Biochemist: The target is a Lon N-terminal domain-containing protein from Bacteroidota.

Target sequence: MPCMKSNPVILPFFPLNVFLFPGEDIPLRIFEPRYKQLVEDARKTGITFAIPFVLSHEIQEYGCEVRLKEIVAENPGGRMVISVESLYIVRIINFSRQLEGKLYAGGSVSRLPDSDFIESENLIRQIHEYRSCFDPDFLNTCNHSRLITHHDVLRALNLSSDEKFQFILMSEKNRKEDYLSGQLRYLEMIRKQESLLGDDFGLN

Starting minibinder: MSSFDDEFLDEFPNGNPDIMFQLAEILKTYKRLYGDKARRAFVQFLVSMDDEELERFMRRMFRLFERRRRRRFFRFRR

Backbone model:
Amino acid sequence: MPCMKSNPVILPFFPLNVFLFPGEDIPLRIFEPRYKQLVEDARKTGITFAIPFVLSHEIQEYGCEVRLKEIVAENPGGRMVISVESLYIVRIINFSRQLEGKLYAGGSVSRLPDSDFIESENLIRQIHEYRSCFDPDFLNTCNHSRLITHHDVLRALNLSSDEKFQFILMSEKNRKEDYLSGQLRYLEMIRKQESLLGDDFGLN
Amino acid sequence: MSSFDDEFLDEFPNGNPDIMFQLAEILKTYKRLYGDKARRAFVQFLVSMDDEELERFMRRMFRLFERRRRRRFFRFRR
């Protein structure tokens, strides 16, 4: 097999305690000069940047590469809210406190391959049963496709950043697919409880 | 071991994932229900606040959404 390792790329870094799967977006507040410069560079040249995932004040082995999607608002003091969209999951190779000629940090990253497709026929069947029995809108954009990815399911599960990161740390497809099956069974349990109680009247 | 330096980390609001993901959901809902102009106006309102005002506002909004969600899920979990 030829070597399929992606060549590292150098990107600006905006470290945050968030983990985004490809296709997810979030707003970010921009007020520091270094990140104002990063946004201006992205606006002018179309460069992307990485969000290394941070836990307990430590940059983790993975993060995401994002693009500037929109500058949503800006006040006269130069504070901004931007929207960024995740493009790739990346492995953080090294960290430089300041890129040459820039105010912001950066480093080398390598992009992970696109998400695996679900291979387990039992998981595929479970997804279809869940959609049929509990939530017709679950994975609605993938409703007619047999090519459902792990990330499709994860986005529909609304997992925390830490849960997304832990999923990426799993090395084996069968372990990943067992995890997804377990999460879906948890949703089934919640939906069954909701159905039995009948009412969102609220108090207990 | 991580090689990064703590001095580069920001705390809030970008460092609070619950607030950032809640804001993302609110903005998505605003756009769907009221259009892009309403979404941009809401964000313009938020950007006018200083850091402490915004944190208090977002925490109150987050708490209000959590109370509505917990009333539904609280019935589930029992």
């Amino acid at each position: 097999m030829p070597c399929m390792k992606s060549n590292p790329v150098i990107l600006p870094f905006f470290p945050l305690n968030v983990f985004l799967f490809p296709g997810e977006d979030i707003p970010l507040r921009i007020f520091e000069p270094r990140y104002k410069q990063l946004v201006e560079d992205a606006r002018k040249t179309g460069i992307t940047f990485a969000i290394p995932f941070v836990l307990s004040h430590e940059i983790q082995e993975y993060g995401c590469e994002v693009r500037l999607k929109e500058i949503v608002a800006e006040n006269p003091g130069g504070r901004m809210v931007i929207s960024v969209e995740s493009l790739y999951i990346v492995r953080i190779i090294n960290f430089s406190r300041q890129l040459e000629g820039k105010l912001y940090a950066g480093g080398s990253v390598s992009r992970l391959p696109d998400s695996d497709f679900i291979e387990s026929e039992n998981l595929i069947r479970q997804i279809h049963e869940y959609r049929s029995c509990f939530d017709p809108d679950f994975l609605n954009t993938c409703n007619h496709s047999r090519l459902i990815t792990h990330h499709d399911v994860l986005r529909a599960l609304n997992l925390s950043s830490d849960e997304k990161f832990q999923f990426i740390l799993m090395s084996e497809k069968n372990r990943k697919e067992d995890y997804l099956s377990g999460q879906l069974r948890y949703l089934e349990m919640i939906r069954k409880q909701e159905s039995l109680l009948g009412d969102d009247f609220g108090l207990n | 071991m991580s090689s990064f330096d703590d001095e580069f980390l920001d705390e809030f609001p970008n460092g609070n994932p619950d607030i950032m993901f809640q804001l993302a959901e609110i903005l998505k809902t605003y756009k769907r229900l009221y259009g892009d102009k309403a979404r941009r106006a809401f964000v313009q309102f938020l950007v006018s606040m200083d850091d402490e005002e915004l944190e208090r506002f977002m925490r109150r909004m987050f708490r209000l959404f959590e109370r509505r969600r917990r009333r539904r899920f609280f019935r589930f979990r029992r």

Structural biologist: Every structure and outcome here is a computed view of the interface, not a laboratory measurement.

Biochemist: What is your verdict on Ser2→Lys + Met20→Gln + Phe45→Lys in the binder? Met20, in helix 1, rests on target Pro27; the others make no steady contact.

Structural biologist: Unfavourable; predicted binding goes down. No reliable pose emerges, and no single replacement can be blamed. The starting design remains the baseline.

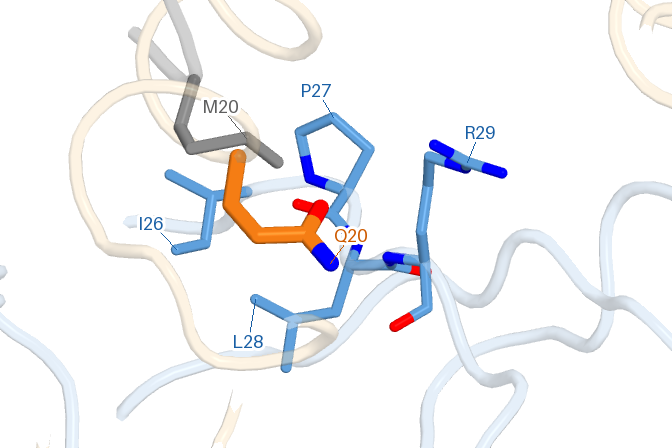
Met20→Gln laid onto the earlier pose near target Ile26, Pro27, Leu28 and Arg29, with the old side chain gray, the new one orange and target residues blue. These views use one predicted model apiece and draw its polar contacts as dashes; the discussion ignores those that don't recur across predictions.

Biochemist: Does Phe8→Tyr affect binding? This loop residue lies against target Arg34, Phe95, Arg97 and Ala105, with a backbone hydrogen bond to Arg34.

Structural biologist: It seems to: predicted binding improves, making this the baseline. The pose shifts, and Tyr8 trades Arg97 for target Pro15 and hydrogen-bonds to target Tyr35. The hydroxyl probably adds a polar anchor while the ring keeps packing.

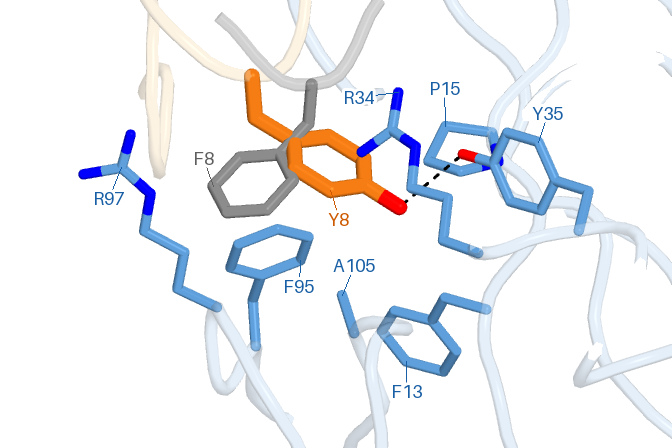
Phe8→Tyr with target Pro15, Arg34, Tyr35, Phe95, Arg97 and Ala105.

Biochemist: Is Leu9→Ile a downgrade? In that loop, Leu9 touches target Val54, His57, Glu58 and Ile59.

Structural biologist: No, it is predicted to be a lateral move, so Leu9 stays. Isoleucine meets the same partners, suggesting either greasy shape fits, although the pose moves and binder Asp5 loses its salt bridge to target Arg97.

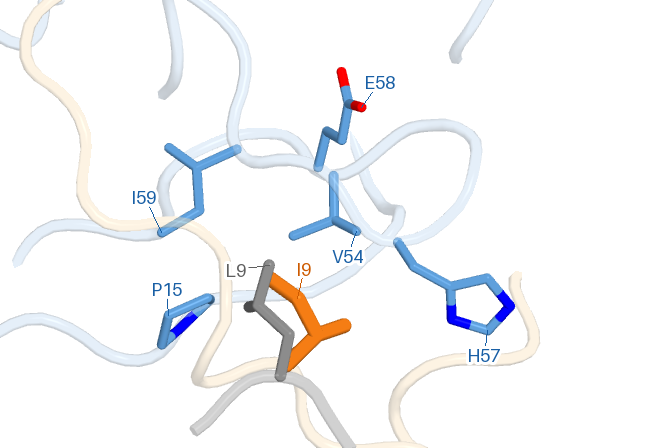
Leu9→Ile with target Val54, His57, Glu58 and Ile59.

Biochemist: Would Tyr8→Asp + Phe21→Leu + Val47→Ala gain or lose affinity? Tyr8 has the contacts you described. Phe21, in helix 1, covers target Val18, Leu20 and Ile26; Val47, in helix 2, meets target Ala73, Arg79, Met80 and Val81.

Structural biologist: It is likely to lose a great deal, and is dropped. The prediction finds no dependable pose. Each replacement removes hydrophobic surface, a plausible cause, but their effects cannot be separated.

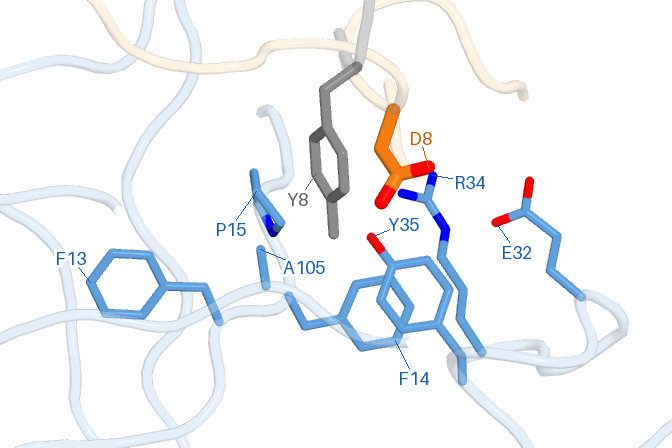
Tyr8→Asp laid onto the earlier pose near target Pro15, Arg34, Tyr35 and Ala105.

Biochemist: Does Leu46→Ile + Met49→Trp + Leu54→Phe impair binding? Leu46, in helix 2, has no regular target partner. The backbone of loop residue Met49 hydrogen-bonds to target Arg29, which Leu54 touches from helix 3.

Structural biologist: No, predicted binding improves, and all three join the baseline. Ile46 still lacks a partner, Trp49's backbone bonds to target Arg79 as well as Arg29, and Phe54 lies against Arg29. Aromatic rings often suit arginine, but the credit belongs to the set.

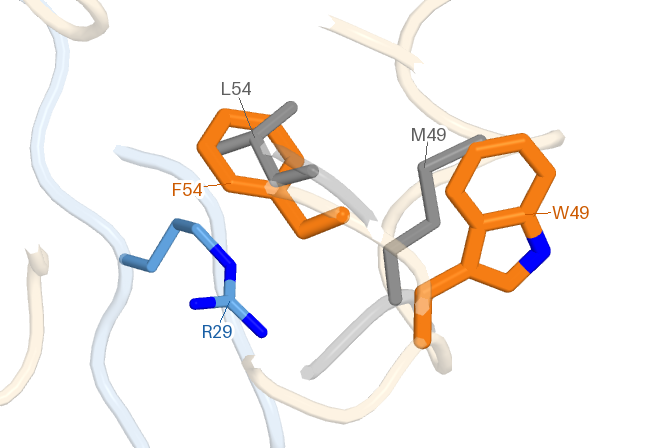
Met49→Trp + Leu54→Phe with target Arg29.

Biochemist: Does Glu11→Asn make it bind better? This loop glutamate forms a salt bridge with target Arg34 but sits near the like-charged target Glu32.

Structural biologist: No, predicted binding stays about the same, and Glu11 remains. Asn11 bonds to Arg34 through its backbone. Losing an attraction and a repulsion together may roughly cancel.

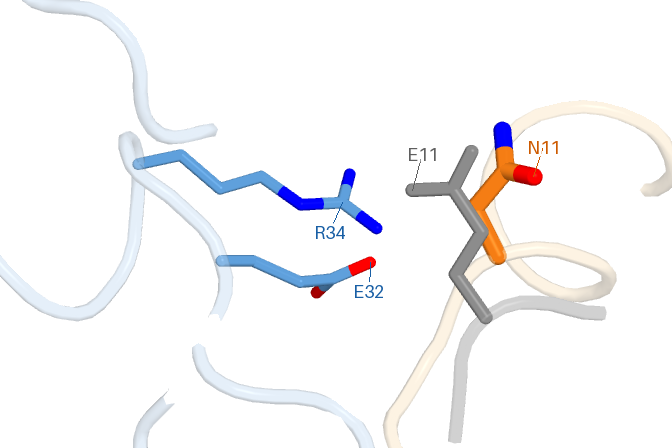
Glu11→Asn with target Glu32 and Arg34.

Biochemist: How do you judge Asp18→Tyr, at a helix 1 position with no lasting target contact?

Structural biologist: Unfavourable; modelled binding falls, so Asp18 stays. Tyrosine finds no partner either, so local contacts don't explain it. The effect may be indirect: the pose shifts, Asp51 gains a salt bridge to target Arg79, and Trp49 loses its bond there while Phe12 leaves target Leu16.

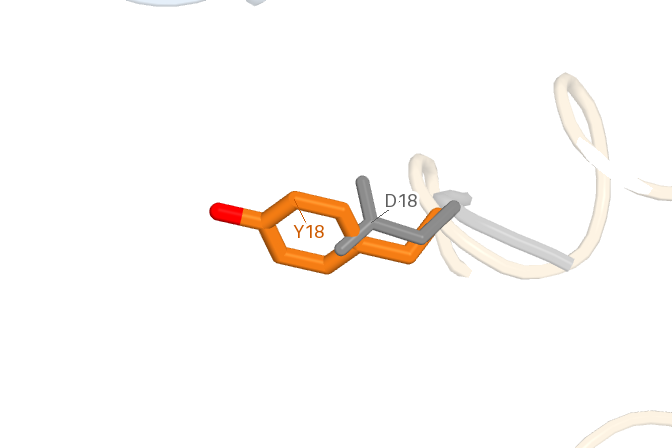
Asp18→Tyr, with no target residue close enough to draw.

Biochemist: Does Arg39→Gln matter? From helix 2, Arg39 forms a salt bridge with target Glu70.

Structural biologist: It seems to: predicted binding weakens, and the baseline holds. Neutral glutamine makes no steady contact, so the lost charge pair is a likely cause. The binder's Glu11 also loses target Arg34, and Phe12 loses Leu16.

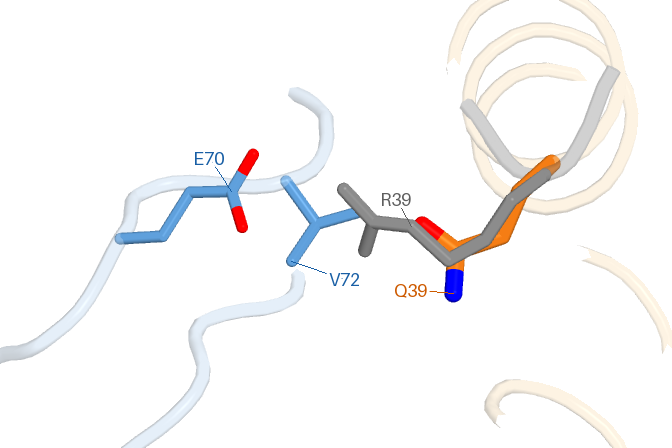
Arg39→Gln with target Glu70 and Val72.

Biochemist: Should Phe21→Gly count as a downgrade? That is the ring on target Val18, Leu20 and Ile26.

Structural biologist: Yes, a large predicted downgrade, so Phe21 stays. No convincing pose is found. Glycine leaves that hydrophobic patch uncovered and may also loosen helix 1.

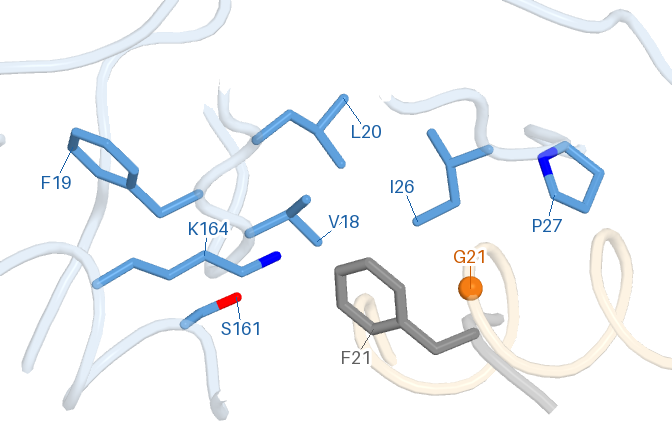
Phe21→Gly laid onto the earlier pose near target Val18, Leu20 and Ile26.

Biochemist: Would Met20→Gln alone gain or lose affinity? Met20 now touches target Ile26 and Leu28.

Structural biologist: It is predicted to gain, and becomes the baseline. Gln20 lies against target Leu16, Leu28 and Arg29 and hydrogen-bonds to Arg29's backbone, which methionine's side chain cannot readily do. The pose shifts too: Phe4 gains target Ile92 and Ile93, while Tyr8 leaves Pro15 and Ala105. The earlier loss with Gln20 may reflect its companion replacements or that different baseline.

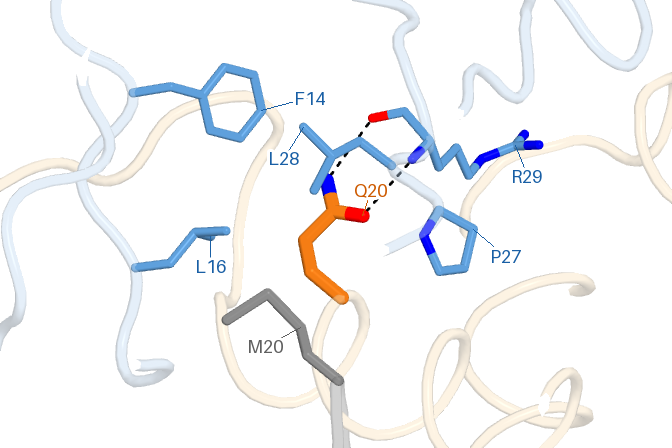
Met20→Gln, with the old binder laid onto the new pose, near target Leu16, Pro27, Leu28 and Arg29.

Biochemist: Does Trp49→Leu impair binding? Trp49's contact is now a backbone hydrogen bond to target Arg29.

Structural biologist: Yes, predicted binding is badly impaired, so Trp49 stays. Leucine keeps that bond, leaving the loss unexplained locally. Elsewhere, Asp10 loses its salt bridge to target Arg97 and Leu23 leaves target Pro27. Perhaps the large ring supports the binder's own shape.

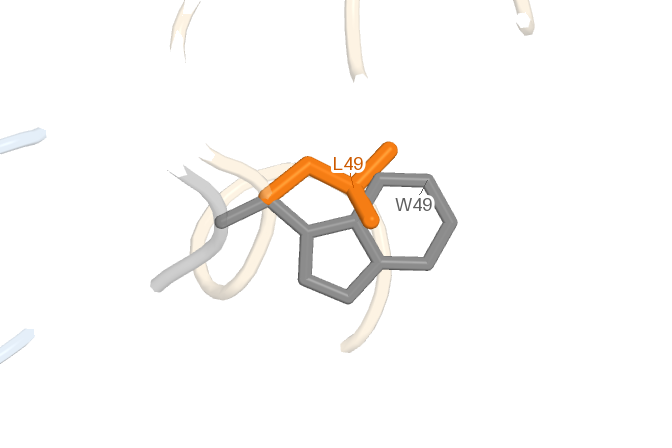
Trp49→Leu, with no target residue close enough to draw.

Biochemist: Is binding better with Ser48→Asn? This loop serine only grazes target Asn75.

Structural biologist: No, computed binding is about level, and Ser48 stays. Asparagine also just brushes Asn75, while Val47's backbone bond switches from target Arg29 to Asn75. This peripheral position seems to accept either polar residue.

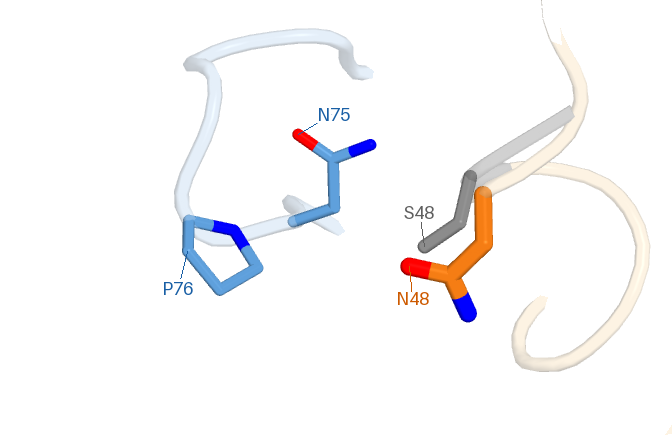
Ser48→Asn with target Asn75 and Pro76.

Biochemist: What is the verdict on Gly15→Asp? This loop glycine lightly touches target Phe31 and Glu32.

Structural biologist: Very unfavourable; predicted binding drops sharply, so Gly15 stays. Aspartate puts negative charge beside Glu32, and the pose shifts, breaking Leu9's backbone pairing with target His57. Repulsion and lost glycine flexibility could both contribute.

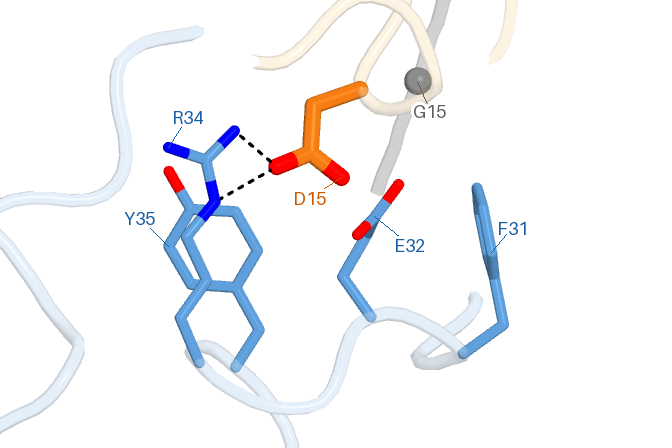
Gly15→Asp with target Phe31, Glu32, Arg34 and Tyr35.

Biochemist: Does Asp6→Glu + Asn16→Thr + Phe21→Glu affect binding? The two loop residues have no steady target contact; Phe21 rests on target Val18.

Structural biologist: It seems to: predicted binding weakens greatly, and the baseline stands. Glu6 and Thr16 find no partners, and Glu21 merely skims target Asn17, Val18, Ser160 and Ser161. Losing the ring is a plausible cause, as with glycine, though this design doesn't isolate it.

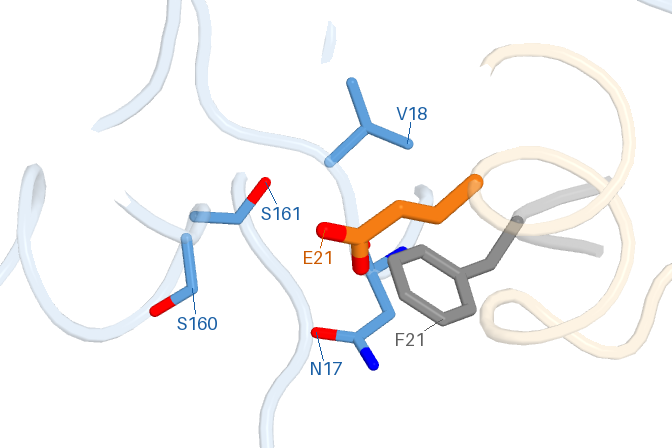
Phe21→Glu with target Asn17, Val18, Ser160 and Ser161.

Biochemist: Is Phe12→Ser + Ala24→Gly + Phe76→Ile a downgrade? Loop residue Phe12 touches target Leu16 and Val54, Ala24 in helix 1 meets target Ile26 and Pro27, and Phe76 in helix 3 meets target Gln193 and Glu194.

Structural biologist: Yes, a severe predicted downgrade, and it is set aside. No trustworthy pose remains. Shrinking side chains at separate patches probably costs too much packing, but individual shares are unknown.

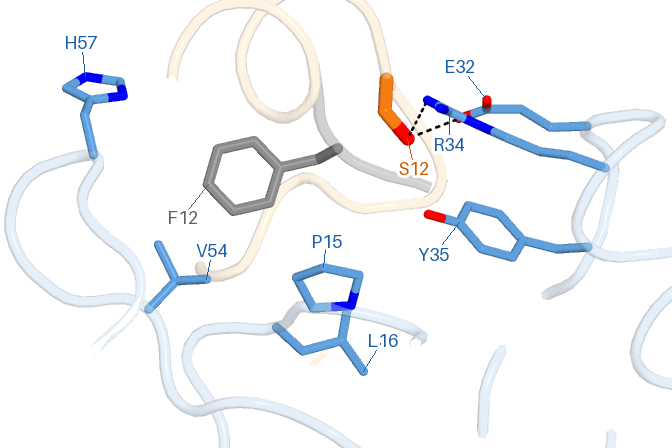
Phe12→Ser laid onto the earlier pose near target Pro15, Leu16 and Val54.

Biochemist: Which design is best overall?

Structural biologist: The one carrying Phe8→Tyr + Met20→Gln + Leu46→Ile + Met49→Trp + Leu54→Phe. It is predicted to bind far better than the start, with a confidently modelled interface.

Final sequence: MSSFDDEYLDEFPNGNPDIQFQLAEILKTYKRLYGDKARRAFVQFIVSWDDEEFERFMRRMFRLFERRRRRRFFRFRR

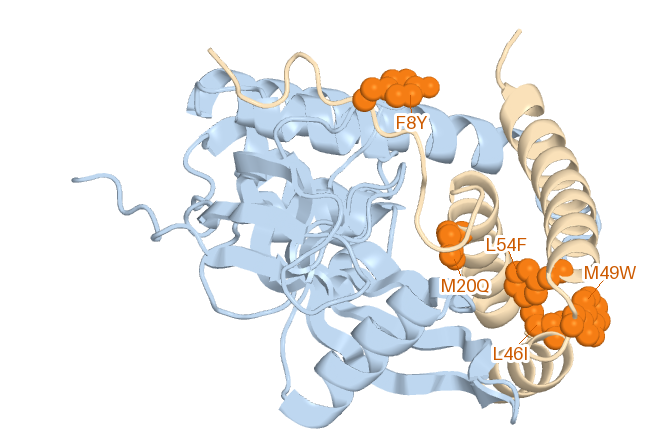
The whole final complex, with the target pale blue, the binder pale orange and side chains that differ from the start as orange spheres.

Biochemist: What does this target want from a binder?

Structural biologist: The predictions favor hydrophobic packing supported by well-placed polar groups. The binder's opening loop sets Phe4, Leu9 and Phe12 across target Leu16, Val54, Ile59 and Phe95, while Asn14 bonds to the backbone of target Phe31 and Glu32. Tyrosine is favored at position 8, though it finally rests on target His57 rather than bonding to Tyr35.

Helix 1 is best served by Phe21 over target Val18 and a hydrogen-bonding Gln20 at target Arg29's backbone. In helix 2, Val43 and Val47 cover target Val72, Ala73, Met80 and Val81, and positive charge suits target Glu70, finally paired with Arg40. Around target Arg29 sit Trp49, Asp51 and Phe54.

The predictions argue against removing the rings at binder positions 21 and 49, neutralizing Arg39, putting an acid at 15 or tyrosine at 18, and trimming several packing residues at once. Conservative replacements at 9, 11 and 48 appear tolerated, with no predicted gain.